# Variants of an antibody Fv against a Paenibacillus YugN-like family protein

Target, a YugN-like family protein from Paenibacillus: MIIENTGLNGVQSELFHLDESAEKLGFVRWQWEYYRATYDLKLEDKATNSEYFLRINTRAVEGKLESPHAVLAIEAVYIGRATFPHGMEYESPVPQPILNTATQRLQQLKQLLD

Starting Fv, with heavy (H:) and light (L:) chains each numbered sequentially: VH: QVQLQESGPGLVKPSETLSLTCTVSGFSISDNSFHWVRQAPGKGLEWLGVISSDGVDLYNTPFTSRLTISVDTSKNQFSLKLSSVTAADTAVYYCARRVDMVLDHWGQGTLVTVSS VL: EIVLTQSPDFQSVTPKEKVTITCRASQSIPSKLHWYQQKPDQSPKLLIKHGSKLESGIPSRFSGSGSGTDFTLTINSLEAEDAATYYCQQHLYWPTTFGQGTKLEIK

Structure prediction before any mutation:
């Protein structure tokens, strides 16, 4: 599902700062191309023995992702049940405890990026 | 020290293309990005777009159909082209360097008048 | 996009006075607000970055404060050379935007 009204959509950050901020909160950066990246946080639900990804999609607005001074803009935030090896599916409902944790991490990320 | 200088024709006819160059000296443009900002006479500052030295360009929404920004690293230059100009495009055009999410160095600006 | 609204649009000021200019953002931008000075017939000049950091070479009579949606530029003991138009800018949210400007004139 798309998570809206996070205050993150449109936020710009230099790559080095975004990486550092996201890493503090447990996100891992993935890079599909020189101009786009996703940041994934794995969240485990022990009640169902299931994993979920909180995913932040970004696009380069200045420079290429190899430069620490490139600027990324956050485009969207997603959450869904994890599939092998790094996918998500949206048919499974997201447990409320997982949504609560995701929301808290997004609020913390916004504060670090401010 | 970084110095930026805008240059180009001061007069452009309606419906034609405005073409400007920003020349950077005292610093290599590698690993840097440069913004274009304009100011109509007696008005405020309007952000037009940005380009990085590796060619990543992005334009403010009102200009996406008319604006092209390009870079020539061999000449240490950035260029702006604005097509289909009208009197509303009369302005002083500035180029500026971004560091730490701020525009820390600006060119002197060049006035472009759109008139028959 | 983020709208920055400055107050006042215009102010007639006397040398040695303390002058306060405000900038209000349409949504929170805690510390990514910057201030520029533009003297007549000159290009903008960076004064204050990140809400409160004075740029090198800028006189200490200039200061910035605020966070979130409300920001202030203060000139302690105005000098005649400070007659200019002042702009705030945010660079946290794409696209970067400027306030409409505040013009200070000397009485």
């Amino acid at each position: 599902m798309i998570i809206e009204n996070t205050g993150l959509n449109g936020v710009q950050s230099e790559l080095f700062h975004l990486d550092e901020s996201a890493e503090k909160l447990g996100f891992v950066r993935w890079q599909w191309e020189y101009y786009r990246a996703t940041y994934d946080l794995k969240l485990e639900d022990k009640a169902t023995n299931s994993e979920y990804f909180l995913r932040i999609n970004t696009r380069a607005v200045e420079g290429k992702l190899e430069s620490p001074h490139a600027v990324l803009a956050i485009e969207a935030v997603y959450i869904g049940r994890a599939t092998f090896p790094h996918g998500m599916e949206y048919e499974s409902p997201v447990p409320q405890p997982i949504l609560n944790t995701a929301t808290q991490r997004l609020q913390q990320l916004k504060q670090l990026l401010d | 020290q970084v110095q930026l200088q805008e240059s180009g024709p001061g007069l452009v006819k309606p419906s034609e293309t405005l073409s400007l160059t920003c020349t950077v000296s005292g610093f290599s443009i590698s690993d840097n990005s440069f913004h274009w900002v304009r100011q109509a006479p007696g008005k405020g500052l309007e952000w037009l777009g940005v380009i990085s030295s590796d060619g990543v360009d992005l334009y403010n929404t009102p200009f996406t159909s008319r604006l092209t920004i390009s870079v020539d690293t061999s000449k240490n230059q950035f260029s702006l082209k604005l097509s289909s100009v009208t009197a509303a495009d009369t302005a002083v055009y500035y180029c500026a360097r971004r560091v730490d999410m701020v525009l820390d160095h600006w060119g002197q600006g060049t006035l472009v008048t759109v008139s028959s | 996009e983020i709208v920055l609204t400055q107050s006042p649009d215009f102010q007639s000021v006397t040398p040695k006075e303390k002058v306060t200019i405000t900038c209000r953002a349409s949504q929170s931008i805690p510390s990514k607000l910057h201030w520029y000075q533009q003297k007549p017939d000159q290009s903008p000049k960076l004064l204050i970055k990140h809400g409160s950091k004075l740029e090198s070479g800028i006189p200490s009579r200039f200061s910035g404060s605020g966070s979130g949606t409300d920001f202030t530029l203060t000139i302690n003991s105005l000098e005649a050379e400070d007659a200019a138009t002042y702009y705030c800018q945010q660079h946290l949210y794409w696209p970067t935007t400027f306030g409409q400007g505040t013009k200070l004139e000397i009485k």

All structures and binding effects described here are computed predictions rather than measurements.

(1) Carrying H:p.Met101Asn, the modelled complex appears far less stable than the starting design, which remains the baseline. H:Met101, in CDR-H3, lies against target Gln12 and Val71, whereas the Asn variant cannot be placed reliably on the target. A short, polar amide is probably a poor substitute for a long, flexible side chain that can cover the nonpolar surface of a valine.

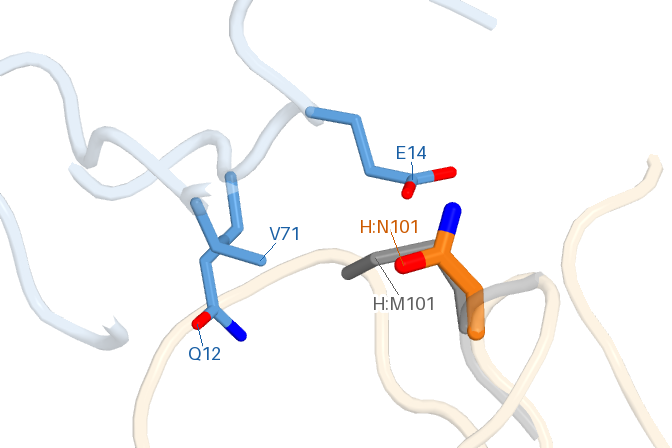
H:p.Met101Asn superposed on the baseline pose, with the old side chain in gray, the new one in orange and target Gln12, Glu14 and Val71 in blue. These views use one predicted model apiece and draw its polar contacts as dashes; some don't hold up in repeat predictions, and the text doesn't count them.

(2) With L:p.Leu92Thr introduced, the predicted affinity for the target rises, and the variant becomes the baseline. Leu and Thr at this CDR-L3 position form the same main-chain hydrogen bond with the backbone of target Gln12. The new contact arises in CDR-L1, where L:Lys32 now hydrogen-bonds to the backbone of target Leu113. The smaller, β-branched Thr may suit the strand-like pairing while leaving the neighboring loop room to settle.

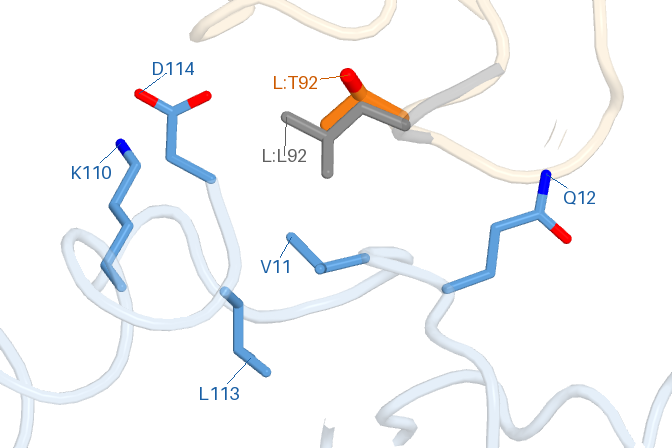
L:p.Leu92Thr with target Val11, Gln12, Lys110, Leu113 and Asp114.

(3) For binding to the target, L:p.Lys32Asn is predicted to be harmful, and the swap is dropped. The hydrogen bond from L:Lys32 to the backbone of target Leu113 disappears, and Asn finds no lasting contact, presumably because it is too short. In the heavy chain, H:Ser33 gains packing against target Glu62, while H:Met101 loses its contact with target Glu14, so the cost may not be entirely local.

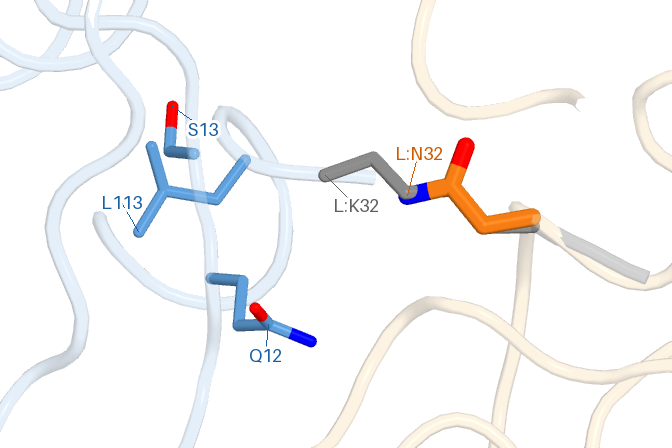
L:p.Lys32Asn with target Gln12, Ser13 and Leu113.

(4) The swap L:p.Trp94Ser is made in CDR-L3. The computed outcome is a steep decline in binding, and the baseline stands. L:Trp94 pairs its backbone with that of target Gly10 and rests against target Gln12 and Val61. With Ser, no dependable binding mode emerges. Ser could in principle make the same backbone bond, which suggests that the broad indole surface is what is missed.

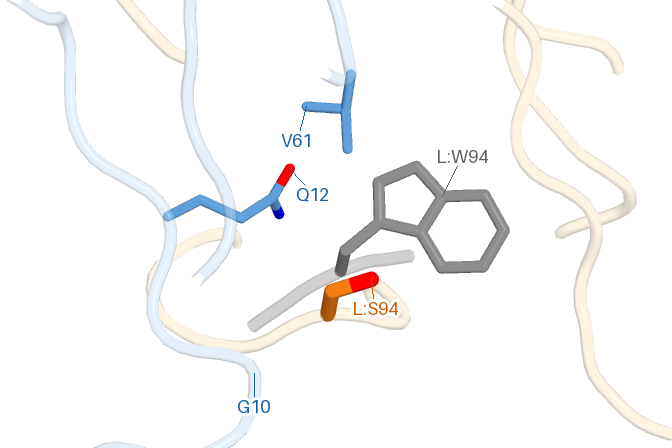
L:p.Trp94Ser with target Gly10, Gln12 and Val61.

(5) Carrying H:p.Ser52Tyr + L:p.Trp94His, the complex is predicted to be much less stable than the baseline, and neither swap is kept. In the baseline, H:Ser52 of CDR-H2 hydrogen-bonds to the backbone of target Gly63, and L:Trp94 covers target Gln12 and Val61. The variant's position is too uncertain for contacts to be assigned. Tyr may crowd the target loop around Gly63, and His offers a smaller, more polar ring than Trp, but the trial does not separate these effects.

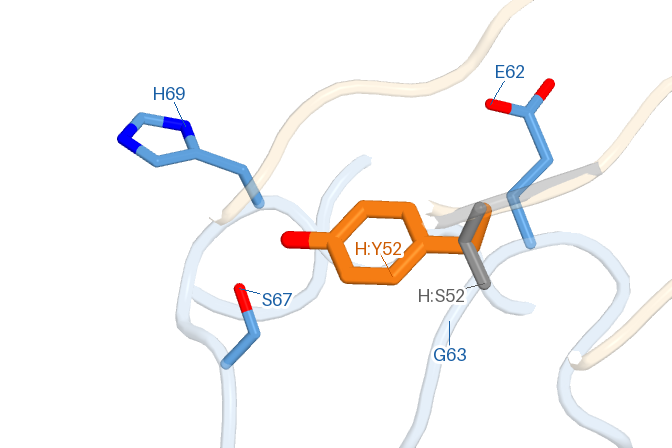
H:p.Ser52Tyr superposed on the baseline pose, with target Glu62, Gly63, Ser67 and His69.

(6) With L:p.Tyr93Thr introduced, the computed affinity falls sharply, leaving the baseline unchanged. L:Tyr93, in CDR-L3, lies along target Gly10 and Val11 and hydrogen-bonds to the backbone of target Gly7. The Thr variant has no well-defined placement. Glycine leaves the main chain accessible to a flat ring, and Thr, although it retains a hydroxyl, probably has neither the area to cover this stretch nor the reach to bond beyond it.

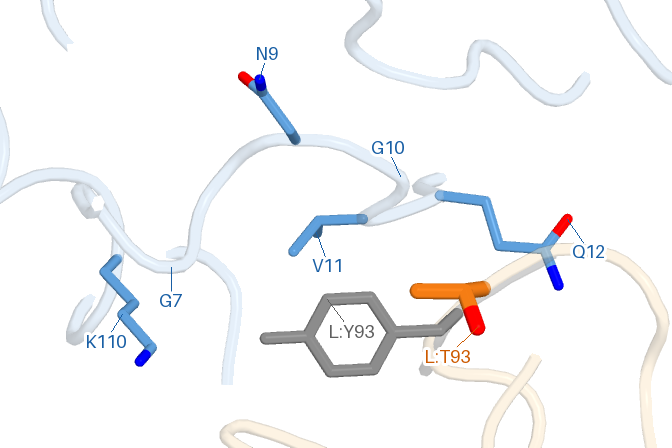
L:p.Tyr93Thr superposed on the baseline pose, with target Gly7, Asn9, Gly10, Val11, Gln12 and Lys110.

(7) For binding to the target, L:p.Trp94Leu is expected to be very harmful, and it is not carried forward. The contacts of L:Trp94 with target Gly10, Gln12 and Val61 give way to a model with no trustworthy arrangement of the partners. Since Leu is sizeable and nonpolar, hydrophobicity alone seems insufficient here. The extent and flatness of the indole probably matter as well.

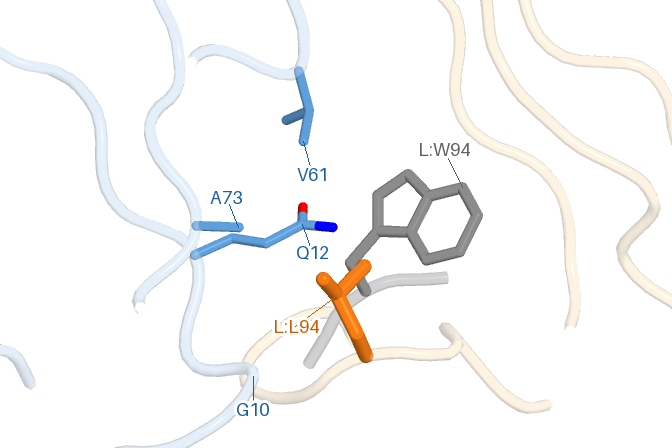
L:p.Trp94Leu with target Gly10, Gln12, Val61 and Ala73.

(8) The binder receives H:p.Leu58Ser + L:p.His91Ser. The predicted outcome is an improvement in binding, and both swaps enter the baseline. In CDR-H2, H:Leu58 only packs against target Val61, whereas Ser keeps that contact and adds a hydrogen bond to the valine's backbone. Nearby, H:Val56 gains packing against target Glu62. In CDR-L3, L:Ser91 bonds to target Gln12 through its main chain, just as His did. A small hydroxyl satisfying an exposed backbone group is a plausible source of the gain, although neither swap is tested alone.

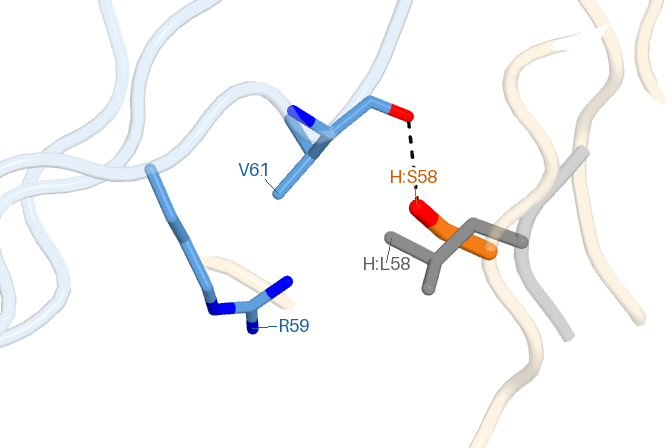
H:p.Leu58Ser with target Arg59 and Val61.

(9) Carrying H:p.Val50Arg + L:p.Trp94Asn, the modelled complex appears less stable than the baseline, and the pair is set aside. H:Val50, in CDR-H2, sits against target Glu62. Arg preserves this contact and adds a salt bridge to it, together with a hydrogen bond to target Gln12 and packing against target Val61. L:Asn94 retains the backbone pairing with target Gly10 and the contact with Gln12, but no longer reaches Val61. The decline is milder than in the earlier trials that remove L:Trp94. Arg may compensate in part, though its effect cannot be distinguished from that of Asn or of the newer baseline.

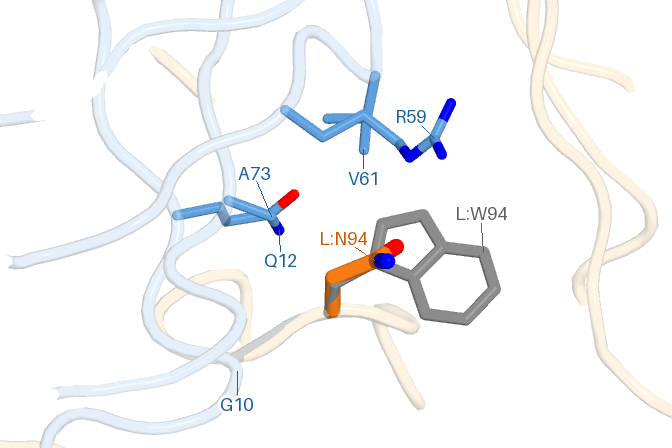
L:p.Trp94Asn with target Gly10, Gln12, Arg59, Val61 and Ala73.

(10) With L:p.Pro30Arg introduced, the predicted affinity holds roughly steady, and the baseline is retained. L:Pro30, in CDR-L1, rests against Asp114 at the end of the target chain. Arg keeps this contact and extends to target Lys110, packing against that helical residue and hydrogen-bonding to its backbone. The added contacts bring no clear benefit, perhaps because they require ordering a flexible, positively charged side chain beside a lysine.

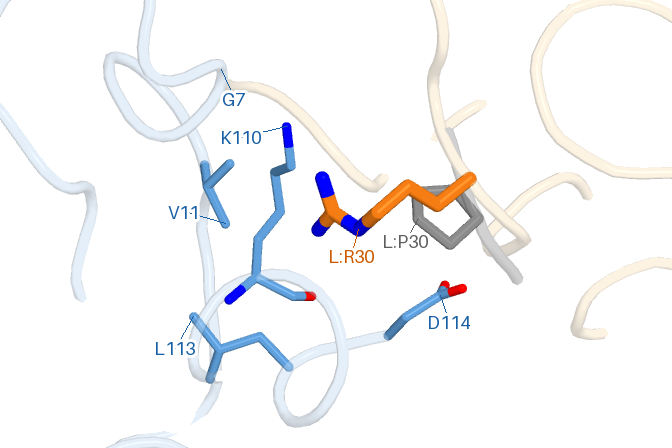
L:p.Pro30Arg with target Gly7, Val11, Lys110, Leu113 and Asp114.

(11) For binding to the target, H:p.Arg98Tyr + H:p.Met101Leu is computed to be severely harmful, and both CDR-H3 swaps are discarded. H:Arg98 forms salt bridges with target Glu14 and Glu62 and a hydrogen bond to the backbone of target His69, while H:Met101 lies against target Gln12 and Val71. The variant cannot be positioned with any certainty. Removing a positive charge from between the glutamates is a likely cause, but the shorter, branched Leu may also fit less well than Met, and the share of each is unknown.

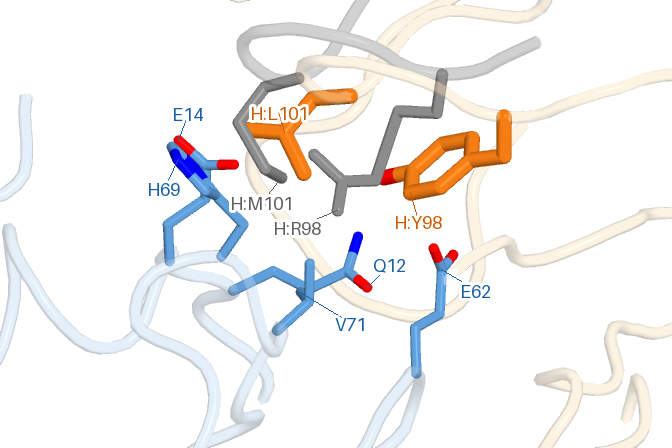
H:p.Arg98Tyr + H:p.Met101Leu with target Gln12, Glu14, Glu62, His69 and Val71.

(12) The swap L:p.Trp94Ser is made again, now on the baseline from trial 8. The outcome is a large decline in predicted binding, and Trp stays. This time the model retains the main-chain hydrogen bond to target Gly10, but the packing against target Gln12 and Val61 is gone. This supports the inference from trial 4 that backbone pairing cannot make up for the missing ring.

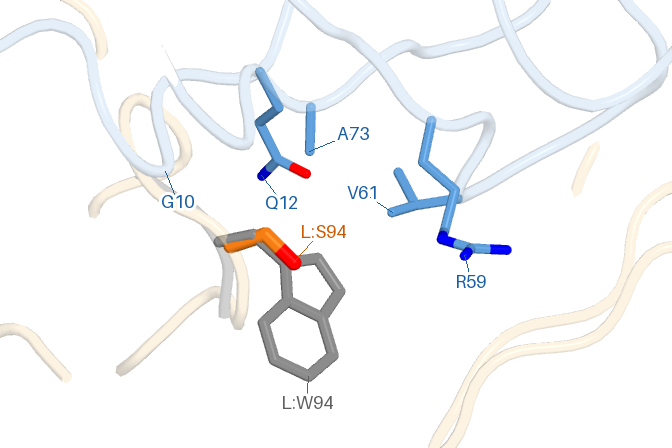
L:p.Trp94Ser with target Gly10, Gln12, Arg59, Val61 and Ala73.

(13) Carrying L:p.Pro30Gly, the modelled complex appears more stable than the baseline and replaces it. L:Pro30 packs against target Asp114, whereas Gly only grazes it, so the contacts do not explain the gain. One possibility is that removing the rigid proline ring lets CDR-L1 sit more comfortably beside the end of the target chain. Since Arg brings no such gain, any effect of this kind would depend on the small size or unusual backbone freedom of Gly.

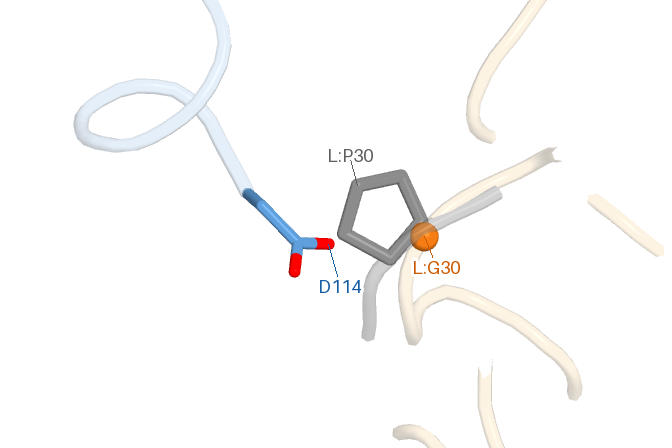
L:p.Pro30Gly with target Asp114.

(14) With L:p.Ser31Asn + L:p.Thr92Tyr introduced, the computed affinity is essentially unchanged, and neither swap is adopted. L:Ser31, in CDR-L1, hydrogen-bonds to target Asp114 through both its main chain and its hydroxyl, while Asn makes only marginal contact. L:Tyr92 preserves the backbone pairing of Thr with target Gln12. It also packs against target Val11 and Asp114 and hydrogen-bonds to Asp114 and to the side chain and backbone of target Lys110. Gains at one position may cancel losses at the other, although both swaps could also be nearly neutral.

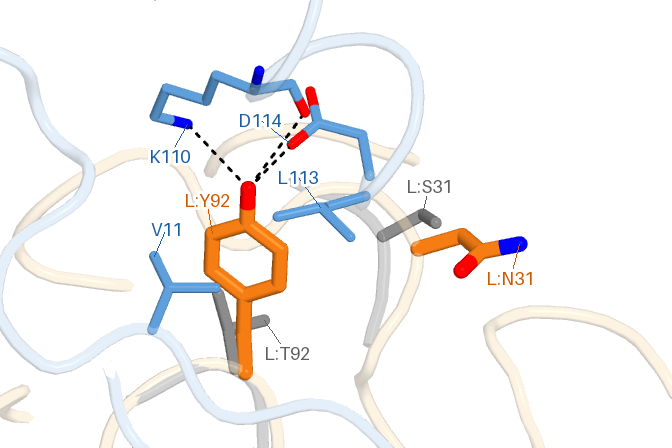
L:p.Ser31Asn + L:p.Thr92Tyr with target Val11, Lys110, Leu113 and Asp114.

(15) For binding to the target, L:p.Ser91Lys is predicted to be beneficial, and the swap joins the baseline. L:Ser91 engages target Gln12 through its main chain, whereas Lys hydrogen-bonds to Gln12 through its side chain and forms a salt bridge with target Glu62. Elsewhere, H:Arg98 gains packing against target Val71, L:Lys32 comes to rest against target Asp114, and the backbone of L:Tyr93 bonds to target Gln12. A long, positively charged side chain seems well suited to reaching the glutamate from CDR-L3, and may also help seat the surrounding loops.

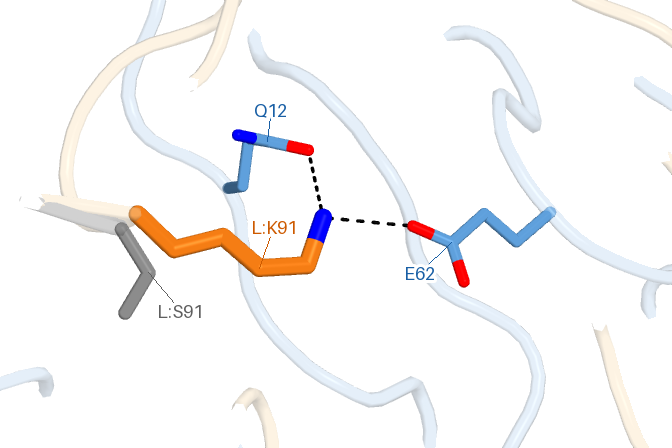
L:p.Ser91Lys with target Gln12 and Glu62.

The highest-ranked design is that of trial 15, which differs from the start by H:p.Leu58Ser + L:p.Pro30Gly + L:p.His91Lys + L:p.Leu92Thr. It is predicted to bind far better than the starting Fv, and its interface is modelled with confidence.

Final sequence: VH: QVQLQESGPGLVKPSETLSLTCTVSGFSISDNSFHWVRQAPGKGLEWLGVISSDGVDSYNTPFTSRLTISVDTSKNQFSLKLSSVTAADTAVYYCARRVDMVLDHWGQGTLVTVSS VL: EIVLTQSPDFQSVTPKEKVTITCRASQSIGSKLHWYQQKPDQSPKLLIKHGSKLESGIPSRFSGSGSGTDFTLTINSLEAEDAATYYCQQKTYWPTTFGQGTKLEIK

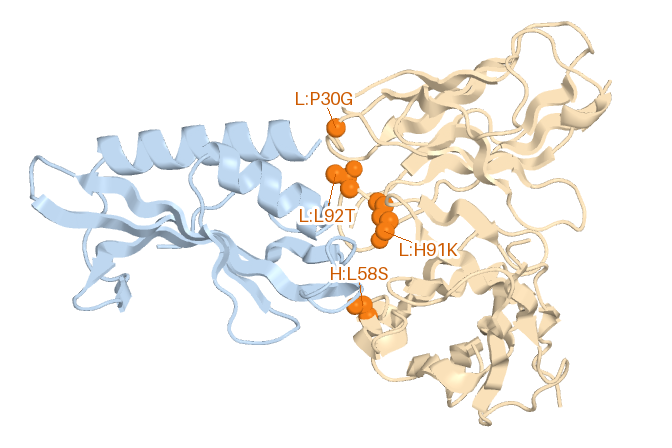
The whole final complex, with the target in pale blue, the binder in pale orange and the side chains that differ from the start as orange spheres.

The predictions favor a binder that pairs its CDR-L3 backbone with the target strand from Gly10 to Gln12 and covers the adjoining surface with large aromatic rings. L:Tyr93 lies over target Gly10 and Val11, and L:Trp94 spans target Gln12 and Val61. Beside them, a long nonpolar side chain, H:Met101, is favored against target Gln12 and Val71. Positive charge suits the acidic part of the site, with H:Arg98 bridging target Glu14 and Glu62 and L:Lys91 also reaching Glu62, which H:Ser33 and H:His35 hold through hydrogen bonds.

Around this core, the preferred residues are mostly small. H:Ser52 and H:Ser58 bond to the target backbone at Gly63 and Val61, although neither position is varied alone. L:Thr92 ranks above Leu, and L:Gly30 above Pro. Length does seem useful at L:Lys32, which is favored over Asn near target Leu113 and Asp114.

The predictions argue against shrinking L:Tyr93 or L:Trp94, placing a short polar residue at H:Met101, or replacing H:Arg98 and H:Met101 together. They also give little reason to add contacts for their own sake, since the variants that reach target Lys110 with L:Arg30 or L:Tyr92 show no clear gain in expected binding.